Biochemist: What are the two sequences?

The target, an SGNH hydrolase-type esterase domain-containing protein from Actinomycetota: MTVSHPFTRYVAIGDSLSEGIGDPGPTGGHRGWADRFAEILAETQPGLTYGNLAVRGKTSAQIRADQLGPALALRPDLVTVTAGMNDVVRPRYDPEAVAANIEETFARLTASGARVATMTFPDLGKISPVARRVRPRILDLNARLRDLASRYEVALLDLFPLPFTADPRMWSDDRLHASPTGHARIAAGMAHTFALPGHATWSRPLPPTTRVPTLKALGADLRWTVDHVGPWAWRRLRGHTPGDGFTAKRPVPGPVRPQHVG

The starting minibinder: DKESLDNLSEEEFKELVKEIVAEELAKFKKEIEEEGIEDDSDEFIAHYPALNQAVLARIFKVAAERSKKGEEFRELYEFFSQ

Computed backbone of the complex, before any changes:
Amino acid sequence: MTVSHPFTRYVAIGDSLSEGIGDPGPTGGHRGWADRFAEILAETQPGLTYGNLAVRGKTSAQIRADQLGPALALRPDLVTVTAGMNDVVRPRYDPEAVAANIEETFARLTASGARVATMTFPDLGKISPVARRVRPRILDLNARLRDLASRYEVALLDLFPLPFTADPRMWSDDRLHASPTGHARIAAGMAHTFALPGHATWSRPLPPTTRVPTLKALGADLRWTVDHVGPWAWRRLRGHTPGDGFTAKRPVPGPVRPQHVG
Amino acid sequence: DKESLDNLSEEEFKELVKEIVAEELAKFKKEIEEEGIEDDSDEFIAHYPALNQAVLARIFKVAAERSKKGEEFRELYEFFSQ
């Protein structure tokens, strides 16, 4: 490896995507795109330290309130921020408040001297009936993310227009969390966003598969509703939220094994 | 007025959702038959989004109406019934 990057202290903040839900690690934890991205960074920066403060279920307000201060205290030179999907899918959606929380997060991180990166949400309406119904909220949030990223010079991985993100193999059975394949592609996409070598083809279509018949696809959607929406609604009726009782997986930054350890 | 949902187990609530799905599917099949639409046709596929939306709306309606903590589901019901 002859190309290096300037980053030595990486911190991820956000929700279940950055926690890595859907991508089990070898020791039973969550790996995910942020771990994979840190491994890529370590290929040319072996001294890289990596922390991850992301917790499932957190809204933009909770990320700002609970993760931003601790992230700043770690004095990172690179921060990735994933926020907004948990806001979009709630009964009450306030786009001005969501944008303000993300803006404060971007503003304070960039003012500290850290390089900041974020991503838009893919067109999840193509894979989830719930996401399909809230698609106007996803479009609005993505427009605000693009605007904020431009105004604060935040690096942006724009997933929304990319057709491969609609492939079901990118997603776990719950149609909410990325699969191991999805996490790997997102990590490669972020690496490409920073011009790291070896990731130029990250957005290619997945290999072709046998088409699923229409009646089988409909049956799968109905089973999905029973298996995932029902239990989610039941937990909400009992006052449970996904993030309650969970803490960050990497609150203390530490070394990372390079992805291509030989 | 049906039994309150406040004391249902997760499995009992899942069974209620299965009943909702079965009822909405039966209504959908009846409508398809009355319109002369063939199974697996492109026209059949075009009605598919309405079935999913109706199932989601019914789940949220039942939650809003039959639970002390269902108020937040009223907004979801209104949203998915449009």

And where do they meet?

Structural biologist: The binder's three helices cover a largely helical site spanning target residues 89–92, 129–137 and 214–238. The binder ends at 82, so any higher number belongs to the target. All structures and binding changes here are computed, with none measured experimentally.

Biochemist: What does p.Phe79Leu do, in the binder's third helix?

Structural biologist: It is predicted to be beneficial and becomes the baseline. Phenylalanine lies against Arg133, Val134 and Arg137. Leucine keeps only the packing and backbone hydrogen bond with Arg133, so the local contacts don't explain the gain.

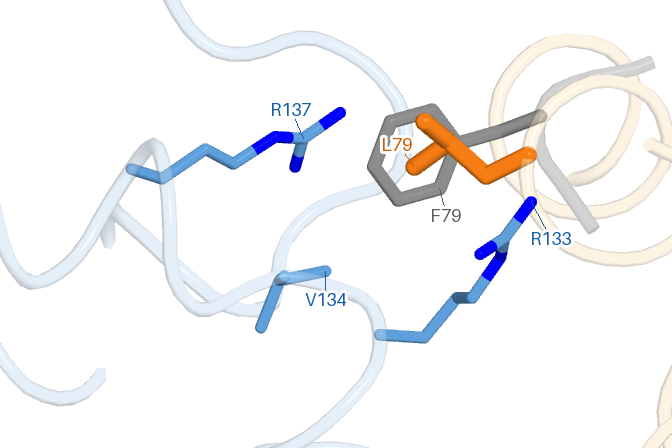
The p.Phe79Leu replacement beside Arg133, Val134 and Arg137, with the old side chain gray, the new one orange and target residues blue. Throughout, dashed lines are the polar contacts of just the one model drawn; the text counts only contacts that most of the models share.

Biochemist: And p.Lys14Arg, in the first helix?

Structural biologist: Predicted binding is essentially unchanged, so the baseline stays. Both side chains rest on Val226 and form a salt bridge with Asp227. Arginine's extra hydrogen bond to the Val226 backbone brings no evident advantage.

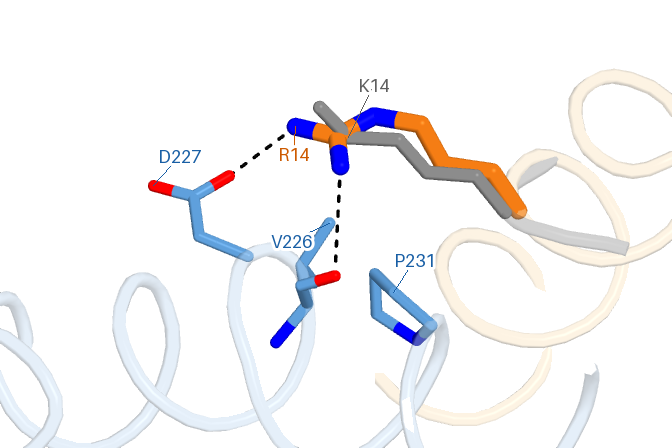
The p.Lys14Arg replacement near Val226, Asp227 and Pro231.

Biochemist: What about p.Phe13Glu with p.Val21Tyr, on that same helix?

Structural biologist: The pair is predicted to be strongly deleterious, and the mutant cannot be placed reliably on the target. In the baseline, Phe13 nestles against Gly230, Ala233, Trp234 and Leu237, while Val21 meets Leu222. Burying a charge or crowding in a ring could each be costly.

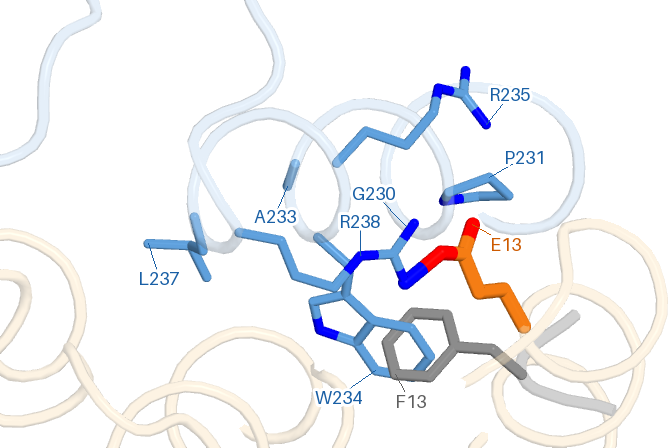
The p.Phe13Glu replacement by target residues including Gly230, Ala233, Trp234 and Leu237.

Biochemist: How does p.Leu56Asn fare, in the second helix?

Structural biologist: Predicted binding is reduced. Leucine fits against Pro129, Val130 and Val229, whereas asparagine only grazes Val130, Thr225 and Val229. A polar amide is probably a poor match for this greasy patch.

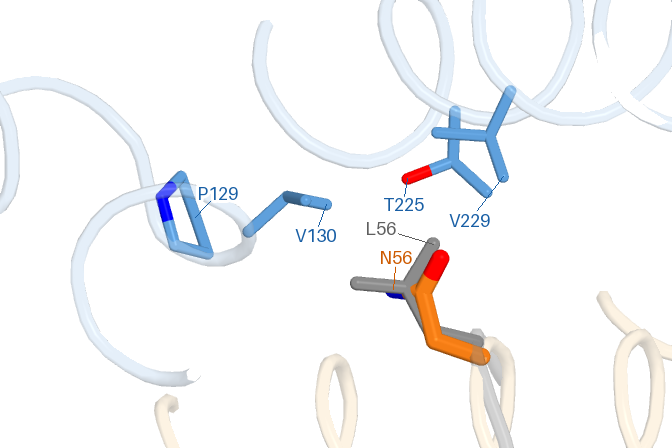
The p.Leu56Asn replacement among Pro129, Val130, Thr225 and Val229.

Biochemist: Suppose we combine p.Leu5Met, p.Asp39Ser, p.Ser67Ala and p.Phe80Trp.

Structural biologist: Predicted binding is greatly reduced, with no trustworthy arrangement of the complex. The first three are loop positions that only brush Leu237 or Leu215, while Phe80, in the third helix, presses on Arg133. Tryptophan may be too bulky there, but its effect isn't isolated.

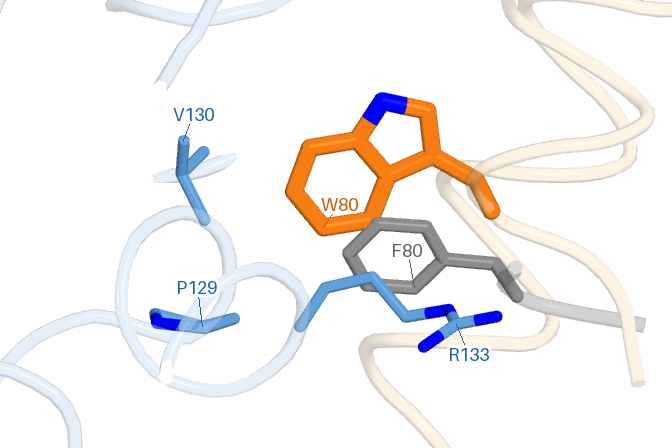
The p.Phe80Trp replacement near Pro129, Val130 and Arg133.

Biochemist: And p.Phe13Ile with p.Phe44Leu?

Structural biologist: This mutant is predicted to be strongly deleterious. Ile13 retains Gly230 and Trp234 but loses Ala233 and Leu237. In the second helix, Phe44 covers Thr214 and Leu215, while leucine hardly reaches Leu215. Both replacements stay hydrophobic, which suggests that size and shape matter too.

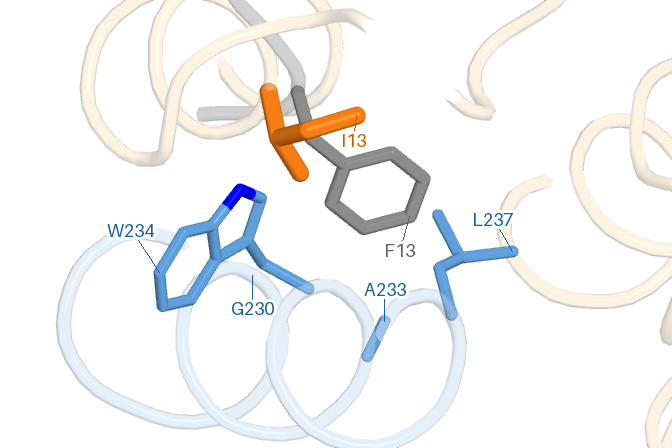
The p.Phe13Ile replacement facing Gly230, Ala233, Trp234 and Leu237.

Biochemist: What happens with p.Leu79Lys?

Structural biologist: It is predicted to be deleterious. The backbone hydrogen bond to Arg133 survives, but leucine's packing against that residue goes. A positive charge is probably unwelcome so near Arg133 and Arg137.

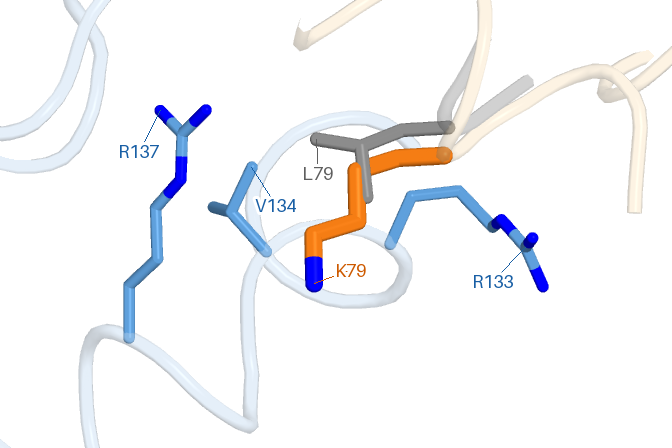
The p.Leu79Lys replacement beside Arg133, Val134 and Arg137.

Biochemist: And p.Leu76Tyr, a turn earlier in that helix?

Structural biologist: Predicted binding is improved, making this the baseline. Tyrosine keeps leucine's contacts with Pro91 and Trp232 and adds a hydrogen bond to the Val89 backbone. A ring with a polar tip plausibly suits a nonpolar surface bordered by exposed backbone.

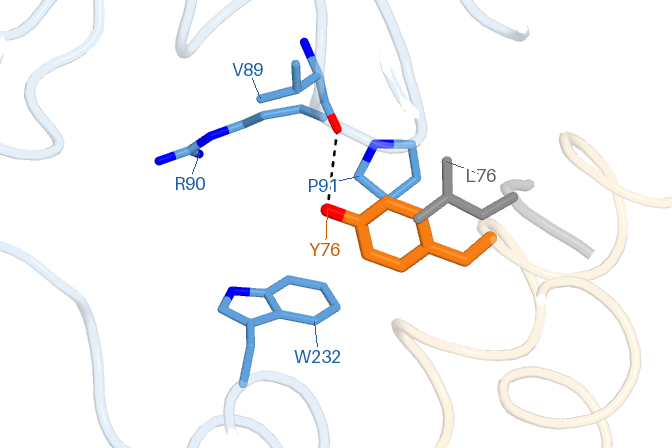
The p.Leu76Tyr replacement with Val89, Arg90, Pro91 and Trp232.

Biochemist: What does p.Lys29Phe do, in the first helix?

Structural biologist: It is predicted to be neutral and isn't kept. Lysine has no consistent partner on the target, and phenylalanine reaches Leu215. An added hydrophobic contact need not help.

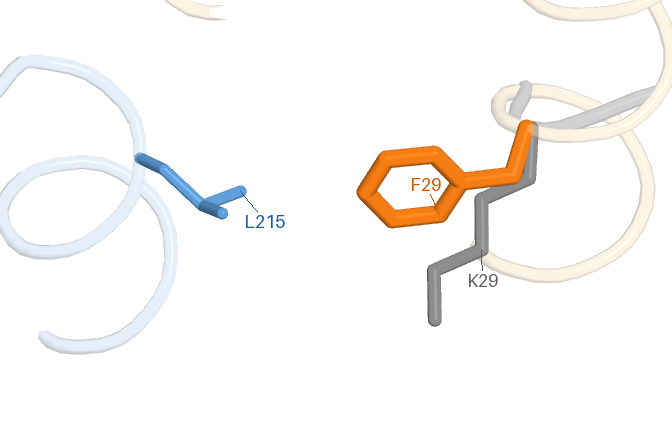
The p.Lys29Phe replacement near Leu215.

Biochemist: How does p.Lys14Arg behave now that Tyr76 is present?

Structural biologist: Predicted binding is about the same, and Lys14 stays. Either residue touches Val226 and pairs with Asp227, so the two positive side chains look interchangeable.

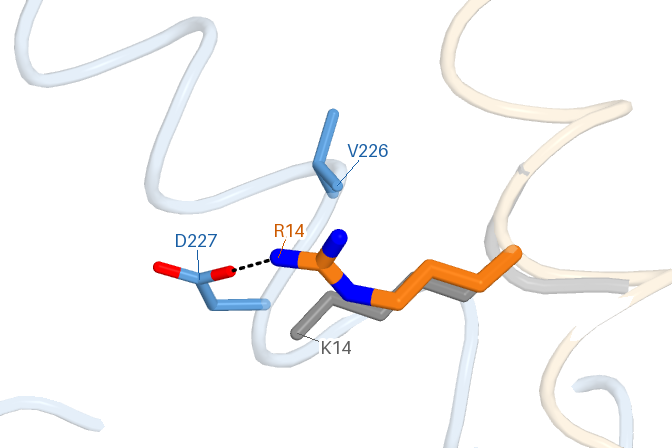
The p.Lys14Arg replacement beside Val226 and Asp227.

Biochemist: And p.Lys14Arg together with p.Asp39Val?

Structural biologist: The combination is predicted to be beneficial, and both enter the baseline. Arg14 keeps lysine's partners. In the loop before the second helix, Val39 settles against Leu215, which aspartate only skims. Since Arg14 alone is neutral on the same baseline, I infer that giving Leu215 a nonpolar neighbour makes the difference, though valine isn't tested without arginine.

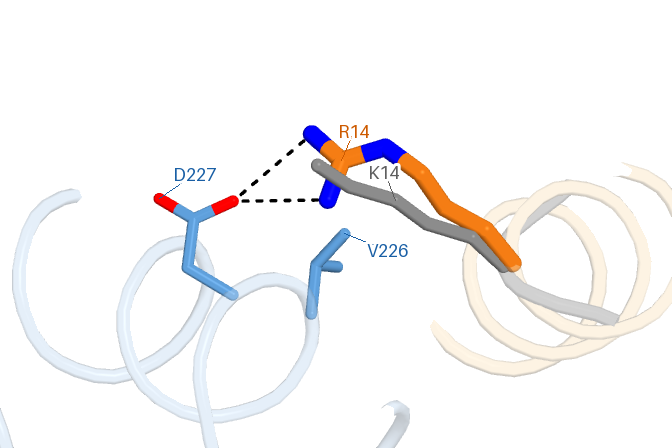
The p.Lys14Arg replacement against Val226 and Asp227.

Biochemist: What about p.Leu8Trp, p.Tyr48Lys, p.Pro49Asp and p.Gln53Phe?

Structural biologist: Predicted binding is improved, and all four join the baseline. Along the second helix, Lys48 gives up tyrosine's contact with Thr214, keeps Leu218 and forms a salt bridge with Asp221. Asp49 pairs with Arg132, which proline scarcely meets. Phe53 trades glutamine's hydrogen bond to the Pro129 backbone for packing on Arg132 and Arg133. In the opening loop, Trp8 keeps a backbone hydrogen bond to Arg238 but loses one to Trp234. Matching charges and laying a ring against arginines are plausible gains, but no single replacement can take the credit.

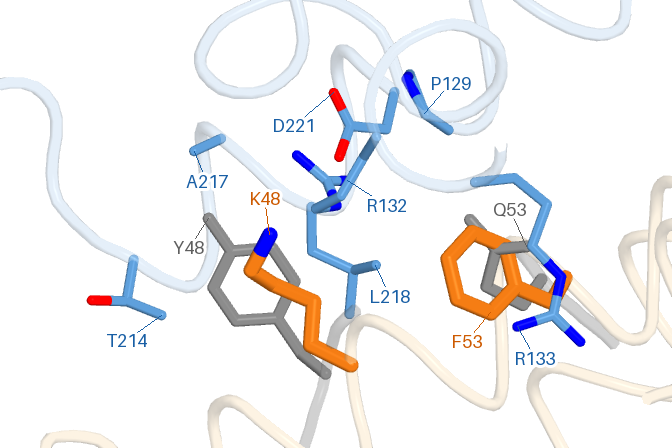
The p.Tyr48Lys and p.Gln53Phe replacements amid target residues including Arg132, Arg133, Leu218 and Asp221.

Biochemist: How do p.Phe13Met and p.Phe73Ala fare together?

Structural biologist: They are predicted to be strongly deleterious. Met13 holds Gly230 and Trp234 but lets go of Ala233 and Leu237. In the third helix, Phe73 spans Trp232, Ala233, Arg236 and Leu237, and alanine makes no lasting contact. Losing both rings probably leaves this face of the target poorly covered.

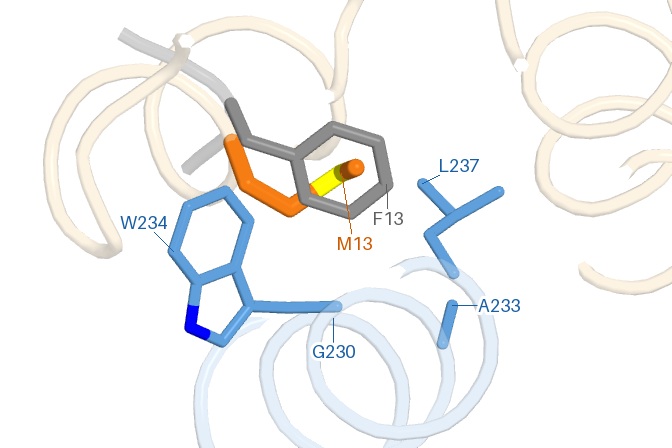
The p.Phe13Met replacement near Gly230, Ala233, Trp234 and Leu237.

Biochemist: And p.Asp6Lys, p.Phe53Glu, p.Leu56Tyr and p.Glu75Tyr?

Structural biologist: Predicted binding is sharply reduced. Loop position 6 stays marginal to Arg238. Glu53 swaps ring packing for salt bridges with Arg132 and Arg133, while Asp49 loses its own to Arg132. Tyr56 leaves Val229 for Pro129, Trp224 and Thr225. In the third helix, Tyr75 keeps Pro91 and hydrogen-bonds to Arg137, but forfeits the salt bridge with Arg92. The new contacts seemingly fail to repay the losses, though the causes can't be separated.

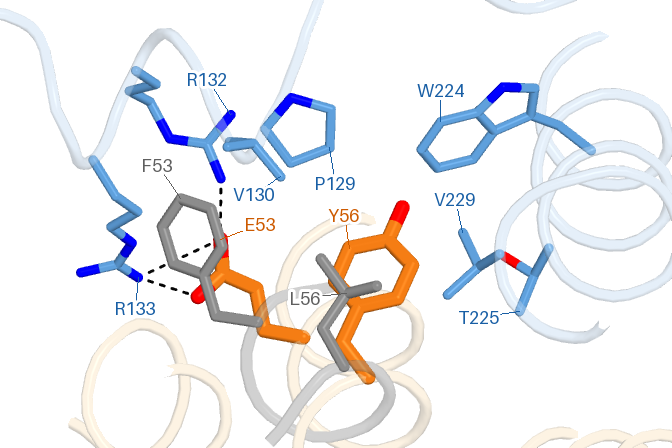
The p.Leu56Tyr and p.Phe53Glu replacements among target residues including Pro129, Arg132, Arg133, Trp224, Thr225 and Val229.

Biochemist: What about p.Lys18Arg, p.Val21Thr, p.Leu51Met and p.Asn52Gly?

Structural biologist: Together they are predicted to be highly deleterious. On the first helix, Arg18 and Thr21 still meet Val226 and Leu222, respectively. On the second, Met51 keeps Leu218 but loses Leu222, and Gly52 gives up asparagine's packing on Pro129 and Asp221 and its hydrogen bond to the latter. Glycine may also loosen the helix, but the blame could be shared.

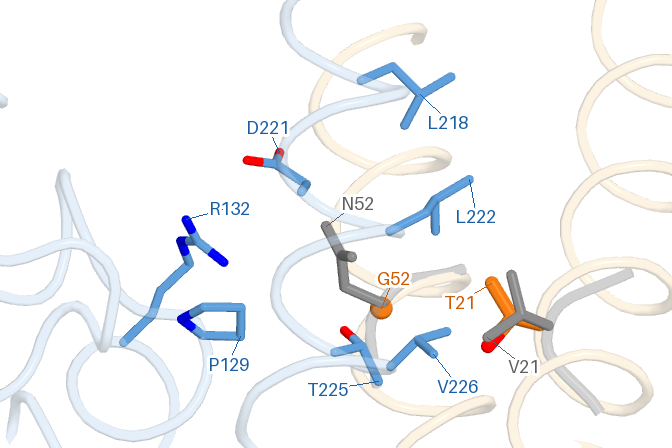
The p.Asn52Gly and p.Val21Thr replacements near target residues including Pro129, Asp221, Leu222 and Thr225.

Biochemist: Which design comes out best overall?

Structural biologist: The one carrying p.Leu8Trp, p.Lys14Arg, p.Asp39Val, p.Tyr48Lys, p.Pro49Asp, p.Gln53Phe, p.Leu76Tyr and p.Phe79Leu. Its predicted binding is greatly improved over the start, and its interface is modelled with confidence.

Its sequence is: DKESLDNWSEEEFRELVKEIVAEELAKFKKEIEEEGIEVDSDEFIAHKDALNFAVLARIFKVAAERSKKGEEFREYYELFSQ

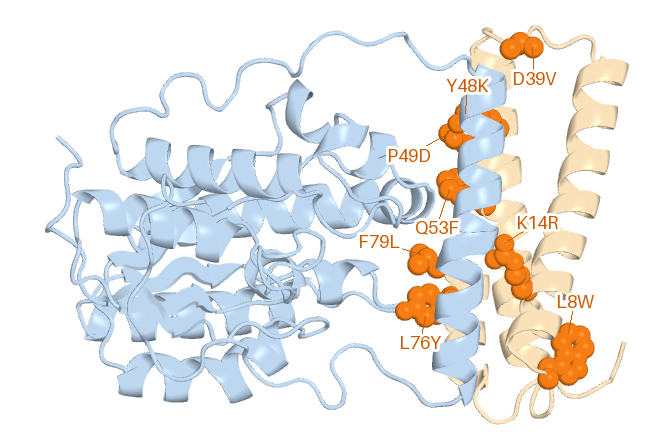
The final complex, with the target pale blue, the binder pale orange and side chains that differ from the start shown as orange spheres.

Biochemist: So what does this target want from a binder?

Structural biologist: The predictions favor broad hydrophobic coverage: Phe13 and Phe73 around Ala233 and Leu237, Leu56 on Val229, Val21 and Leu51 on Leu222, and Val39 and Phe44 at Leu215. They favor tyrosine at 76, against Pro91 and Trp232, and leucine over phenylalanine or lysine at 79.

Around that, the best design puts positive residues at 14 and 48 opposite Asp227 and Asp221, acidic ones at 49 and 75 opposite Arg132 and Arg92, Asn52 against Asp221, and rings at 53 and 80 against Arg133. The evidence is firmest at 56, 76 and 79, where single replacements shift predicted binding; most other preferences rest on combined mutants.

The predictions argue against a small polar residue at 56, a positive charge beside Arg133 and, less directly, removing the rings at 13, 44 and 73 or the side chain at 52.